# Designing a minibinder against PrrA

The target was the transcriptional regulatory protein PrrA from Beijerinckia sp. L45.

Target sequence: MELIARIEALLRRPAESRETTLRVGPLELDLIGRTVKRGDRVIDLLPREFRLLEYMMQRSDQVLTRAMLLEEVWNYKFVPATNPVDVHMGRLRHKVDGPDDVPMIHNVRGAGFILRAGP

Starting binder: QEEEEKQEELVFESIEEKIAKLEKFYIQFMEIFRKRKLTKGQKKLIFKQFKSEVVELFEDVKELLAQ

All structures and outcomes here were computed predictions rather than measurements, and real binding may differ.

## Gln28Val and Asp60Glu

Binder Gln28, in helix 1, rested against target Ile4, while Asp60, in helix 2, formed a salt bridge with target Arg48. The variant's predicted standing was far below the incumbent, initially the starting design. No reliable complex emerged. Glutamate keeps the charge but reaches farther, which may have mattered, though neither edit was isolated.

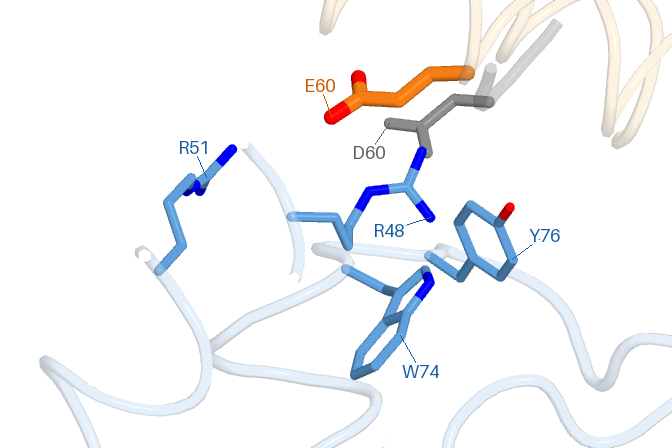
Asp60Glu near target Arg48, Arg51, Trp74 and Tyr76, with the old side chain gray, the new one orange and target residues blue. Only one of the repeated predictions is pictured each time, with dashes for its possible hydrogen bonds; the discussion ignores those that don't recur across predictions.

## Ser14Asn and Ser52Ala

Ser14, in helix 1, grazed target Phe78. Ser52, in helix 2, lay against target Arg34 and Pro47 and hydrogen-bonded to the arginine. These edits improved predicted binding, and the variant became the incumbent. Asn14 hydrogen-bonded to the backbone of target Asn75 and Lys77, while Ala52 kept the packing without serine's hydroxyl. Asparagine's longer reach toward that loop plausibly helped, although the credit could not be divided.

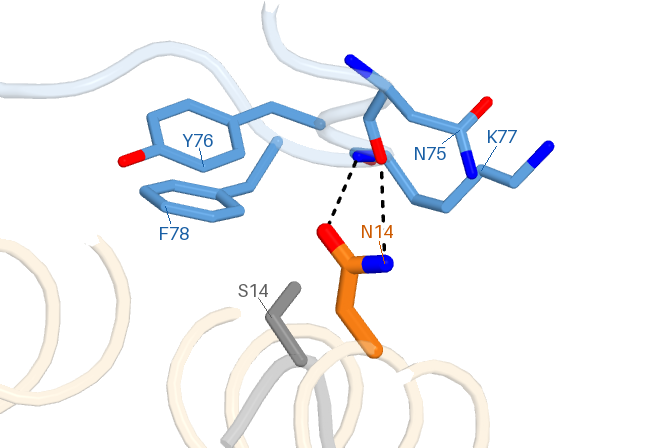
Ser14Asn beside target Asn75, Tyr76, Lys77 and Phe78.

## Phe25Met and Gln49Leu

Phe25, in helix 1, touched target Leu3. Gln49, in helix 2, hydrogen-bonded to the backbone of target Leu31 and Ile32. The variant was expected to bind far less avidly than the incumbent and was dropped. Met25 still met Leu3, but Leu49 merely packed against target Arg6 and Arg34. Leucine's side chain cannot form hydrogen bonds, a likely source of the loss.

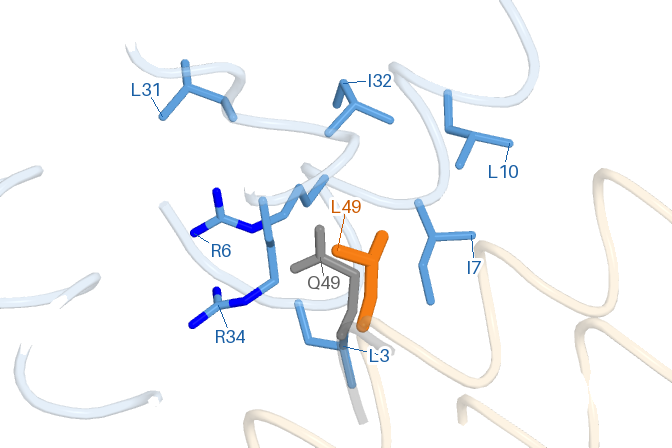
Gln49Leu among target Leu3, Arg6, Leu31, Ile32 and Arg34.

## Gln28Leu and Ile46Leu

Gln28 contacted target Ile4, and Ile46, in helix 2, contacted target Ile7. Against the incumbent, the variant roughly tied on predicted affinity and was not kept. Leu28 only brushed Ile4 and Ile7, while Leu46 preserved the Ile7 contact, so the hydrophobic packing apparently gained little.

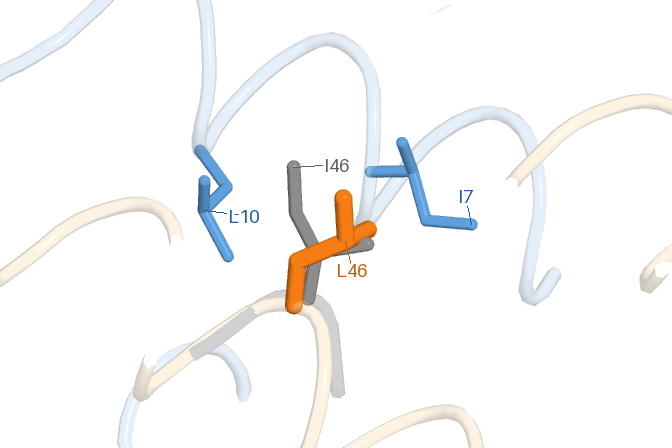
Ile46Leu beside target Ile7 and Leu10.

## Glu56Leu and Leu65Ala

In helix 2, Glu56 formed salt bridges with target Arg48 and Arg51, while Leu65 had no lasting target contact. In the predictions this variant about matched the incumbent, which stayed. Leu56 lost the salt bridges but still packed against both arginines and target Pro47; Ala65 remained out of contact. Packing may therefore have supplied much of the value of position 56.

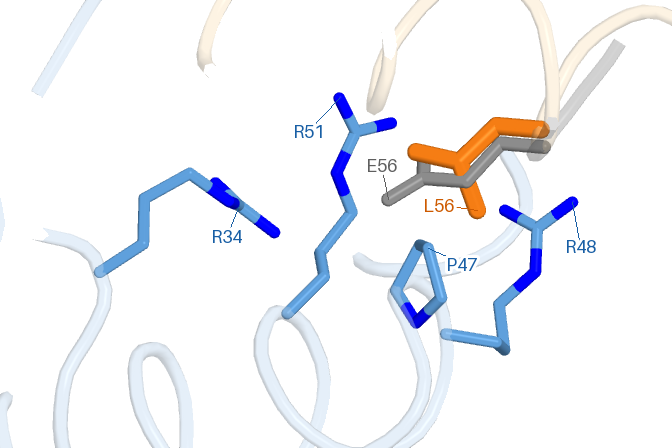
Glu56Leu near target Arg34, Pro47, Arg48 and Arg51.

## Lys18Val and Glu63His

Lys18, in helix 1, hydrogen-bonded to the backbone of target Trp74 and lay against Tyr76. Glu63, in helix 2, touched target Tyr76 and hydrogen-bonded to Thr82. The edits sharply reduced predicted binding and were discarded. The complex could not be placed with confidence. Valine lacks lysine's reach and amino group, a possible cause, but histidine could also have contributed.

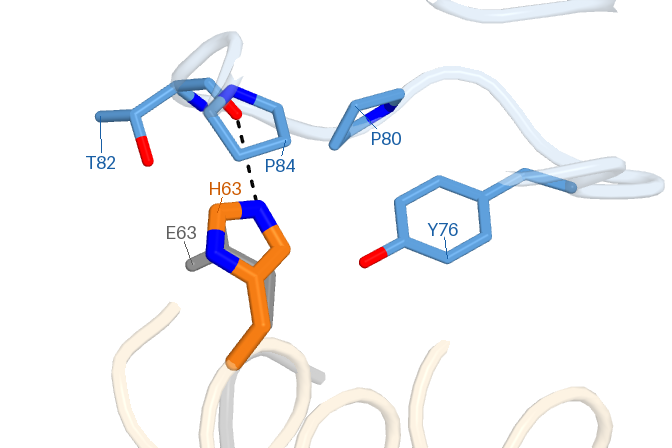
Glu63His near target Tyr76, Pro80, Thr82 and Pro84.

## Arg36Pro and Glu56Leu

Arg36, in the binder's connecting loop, touched target Leu11, and Glu56 paired with the target arginines. The variant was predicted to bind less avidly than the incumbent, which remained. Pro36 left Leu11, and Leu56 again packed without salt bridges. Since Glu56Leu had been tolerated before, suspicion fell on proline, which restricts the backbone.

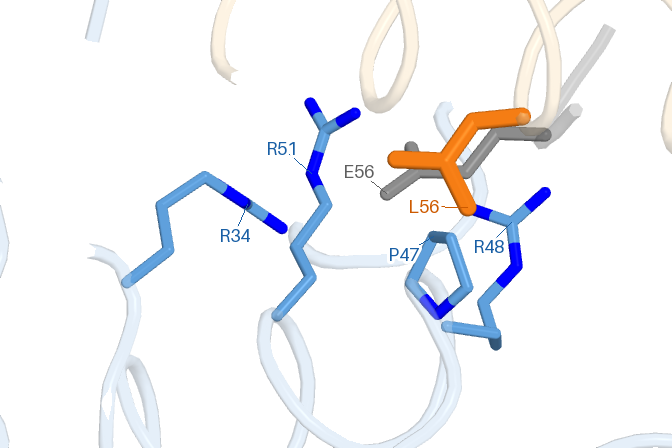
Glu56Leu with target Arg34, Pro47, Arg48 and Arg51.

## Gln49Glu and Glu56Leu

Gln49 bonded to the backbone of target Leu31 and Ile32, and Glu56 to target Arg48 and Arg51. The variant lost heavily to the incumbent on predicted affinity and was dropped. Leu56 kept only its packing. Glu49 gained a salt bridge with target Arg34 but lost both backbone bonds. Like leucine, glutamate lacks glutamine's donor group, suggesting that those bonds mattered more than a new charge pair.

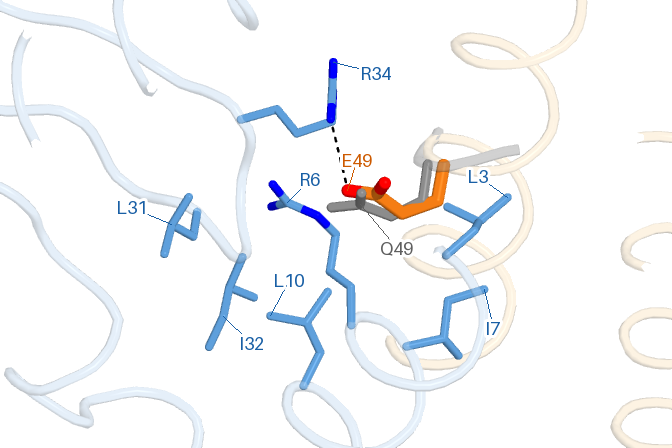
Gln49Glu among target Arg6, Ile7, Leu31, Ile32 and Arg34.

## Lys48Gln and Asp60Ala

Binder Lys48, in helix 2, hydrogen-bonded to the backbone of target Gly33. Asp60 engaged target Arg48 and Tyr76. The variant's computed standing was far beneath the incumbent, which stayed. No dependable pose was found. Both edits removed a charged group involved in polar contacts, and either could have been responsible.

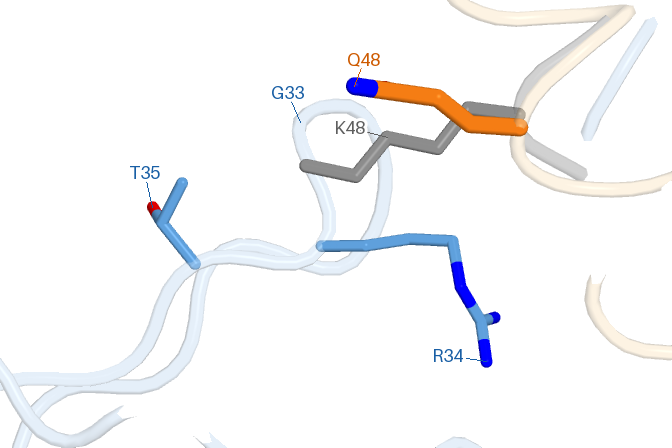
Lys48Gln near target Gly33, Arg34 and Thr35.

## Glu17Asp and Gln67Leu

Glu17, in helix 1, skimmed target Lys77. The terminal Gln67 touched target Phe78 and Pro80 and hydrogen-bonded to the Ala81 backbone. The edits reduced predicted binding and were not retained. Asp17 formed a salt bridge with Lys77, but Leu67 made no persistent contact. Losing the polar hold at the binder's tail may have outweighed the added bridge.

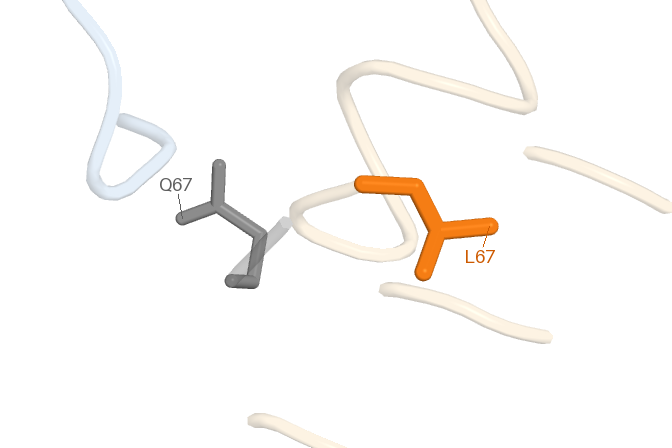
Gln67Leu, with the old binder laid onto the new pose and no target residue close enough to draw.

## Arg36Trp and Asp60Glu

Arg36 rested on target Leu11, while Asp60 linked target Arg48 and Tyr76. The variant was expected to bind much less avidly than the incumbent and was set aside. It gave no trustworthy complex. Asp60Glu had now done so with two different partners, hinting that side-chain length mattered here, although the bulky tryptophan was not cleared.

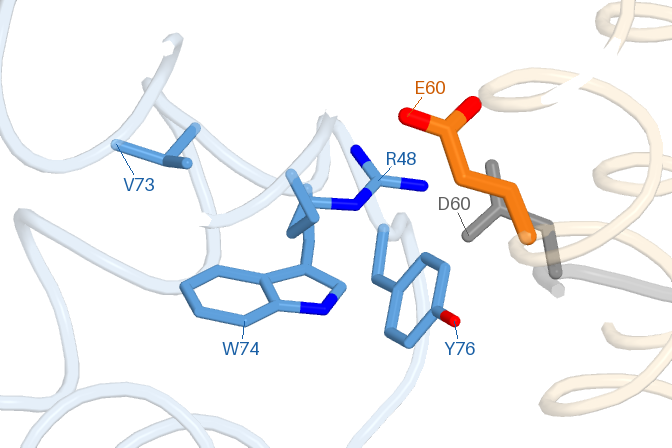
Asp60Glu near target Arg48, Val73, Trp74 and Tyr76, with the variant laid onto the earlier design's pose.

## Ala52Ile and Gln67Leu

Ala52 sat against target Arg34 and Pro47, and Gln67 held the target loop at Ala81. Against the incumbent, the variant lost by a wide margin on predicted affinity and was dropped. Its placement was uncertain. Gln67Leu had previously accompanied a milder loss, so branched isoleucine may have crowded a site suited to serine or alanine.

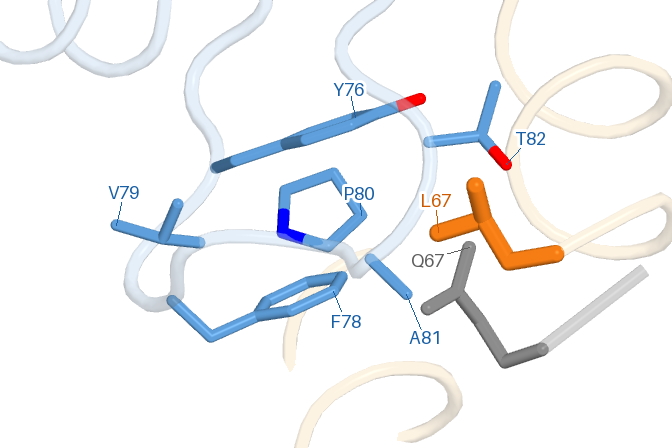
Gln67Leu near target Tyr76, Phe78, Pro80, Ala81 and Thr82.

## Glu56Gln and Glu63Lys

Glu56 paired with target Arg48 and Arg51, and Glu63 contacted target Tyr76 and Thr82. The variant greatly underperformed the incumbent in the predictions and was discarded. No convincing pose remained. Neutral leucine had been tolerated at position 56, so placing a positive charge at 63, facing a partly basic surface, seemed the likelier problem.

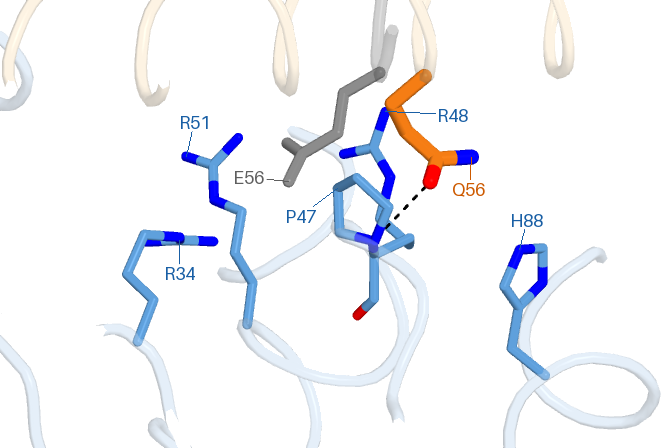
Glu56Gln near target Arg34, Pro47, Arg48, Arg51 and His88.

## Leu45Ile and Asp60Ile

Leu45, in helix 2, touched target Leu10, and Asp60 bonded to target Arg48 and Tyr76. The edits lowered predicted binding, leaving the incumbent in place. Ile45 added contacts with target Ile32 and Gly33, while Ile60 packed against Tyr76 and Phe78. Binder Lys18 also lost its hold on target Trp74 and Tyr76. The extra packing apparently did not repay the lost polar bonds.

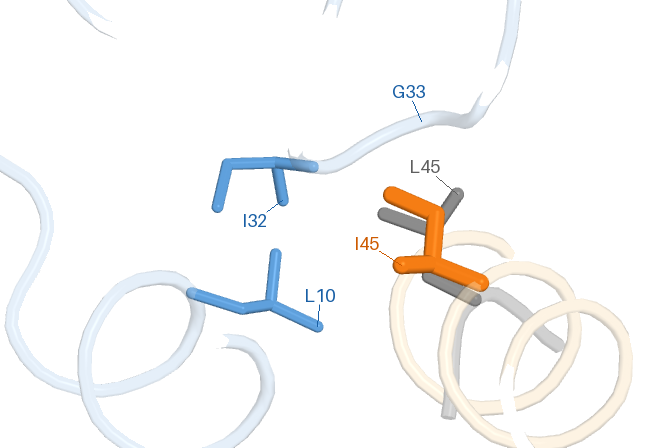
Leu45Ile beside target Leu10, Ile32 and Gly33.

## Gln7Tyr and Gln28Leu

Gln7, early in helix 1, only grazed target Phe78 and Val79, and Gln28 touched target Ile4. The variant was predicted to bind more avidly than the incumbent and replaced it, carrying Asn14 and Ala52 along. Tyr7 packed against target Phe78 and Pro80 and hydrogen-bonded to the Ala81 backbone; Leu28 kept the Ile4 contact. Gln28Leu had earlier featured in a tie, so tyrosine, offering both a ring and a hydroxyl, probably contributed more.

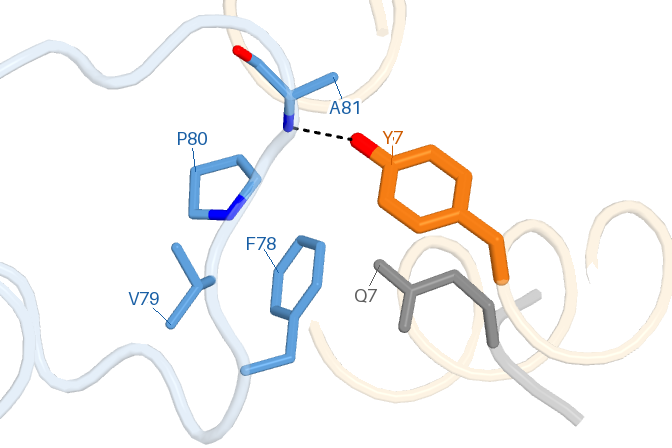
Gln7Tyr beside target Phe78, Val79, Pro80 and Ala81.

## Leu10Val and Val11Tyr

Binder Leu10 and Val11, in helix 1, both packed against target Phe78. The variant lost to the incumbent on predicted affinity and was dropped. Val10 just brushed target Lys77, Tyr11 scarcely met Phe78, and Tyr7 lost its contacts with Pro80 and Ala81. Shrinking one neighbor while enlarging the other likely spoiled the fit around the phenylalanine.

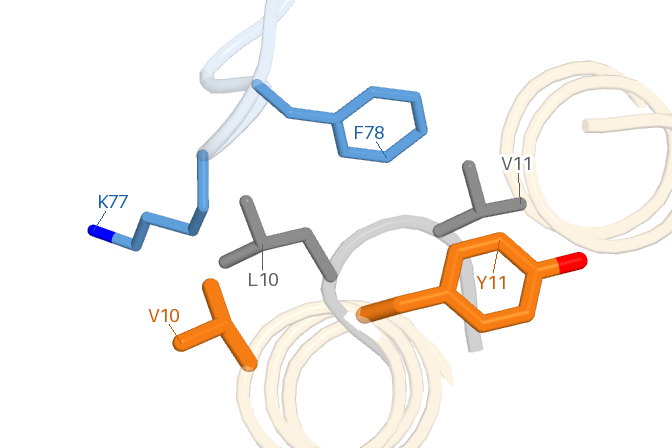
Leu10Val and Val11Tyr near target Lys77 and Phe78.

## Ile46Leu and Glu56Leu

Ile46 now touched target Leu10, while Glu56 still bridged target Arg48 and Arg51. The variant's predicted standing was below the incumbent, which stayed. Leu46 shifted to target Ile7, and Leu56 packed against Pro47 and Arg48 but not Arg51. Each edit had appeared in a tie with the previous incumbent, so small costs may have accumulated, though the contacts did not settle this.

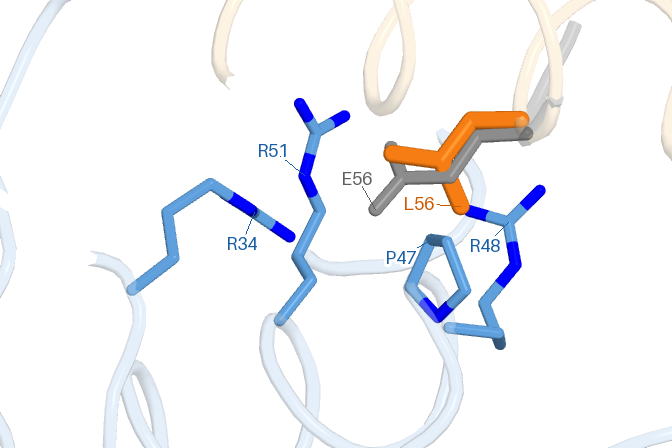
Glu56Leu beside target Arg34, Pro47, Arg48 and Arg51.

## Glu56Leu and Glu63His

Glu56 held its two salt bridges, and Glu63 hydrogen-bonded to target Tyr76. The edits did essentially nothing to predicted binding and were not adopted. Leu56 gave up the bridges, while His63 hydrogen-bonded to target Tyr76 and Thr82 and touched Pro80 and Pro84. Gains and losses may have balanced. Tolerance of histidine here also suggested that Lys18Val had driven their earlier joint loss.

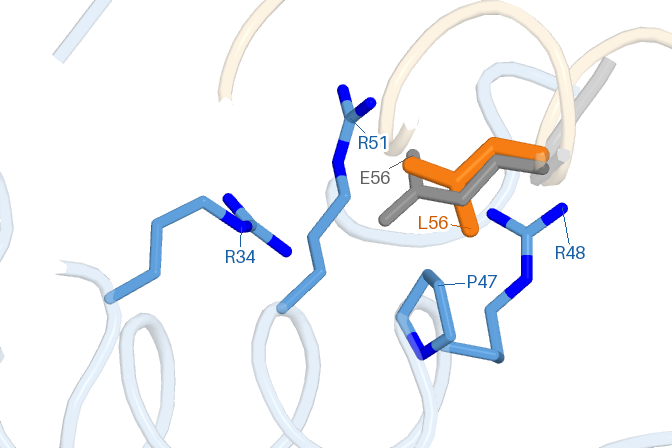
Glu56Leu facing target Arg34, Pro47, Arg48 and Arg51.

## The resulting design

The best design carried Gln7Tyr, Ser14Asn, Gln28Leu and Ser52Ala. It was predicted to bind far better than the starting binder, with a confidently modelled interface.

Final binder: QEEEEKYEELVFENIEEKIAKLEKFYILFMEIFRKRKLTKGQKKLIFKQFKAEVVELFEDVKELLAQ

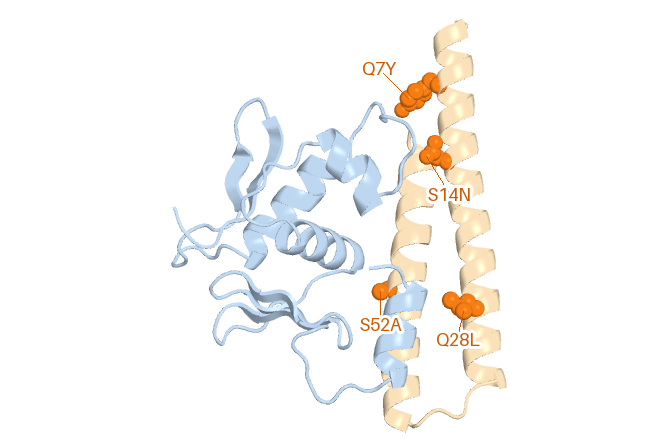
The whole final complex, with the target pale blue, the binder pale orange and side chains that differ from the start as orange spheres.

## What PrrA wants from a binder

Along the target stretch from Trp74 to Thr82, the predictions favored hydrophobic packing around Phe78, supplied by binder Tyr7, Leu10, Val11 and Leu64. They also favored binder side chains that hydrogen-bond to the target backbone there: Tyr7, Asn14, Lys18 and Gln67.

Against the target's first helix, the favored design placed hydrophobic Phe25, Leu28, Ile32, Leu45 and Ile46. Beside them, binder Lys48 and especially Gln49 offered hydrogen bonds to the backbone of target residues 31 to 33. Binder position 52, against target Arg34 and Pro47, appeared to need a small side chain.

Facing target Arg48 and Arg51, the predictions favored the binder's acidic Glu53, Glu56 and Asp60. Every variant replacing Asp60 fared worse, whereas leucine at 56 was sometimes tolerated but never part of a gain.

The predictions argued against removing the backbone-binding groups, adding bulk at 52, placing lysine at 63, or putting proline or tryptophan at 36. Because all edits came in pairs, these preferences for individual positions remained inferences.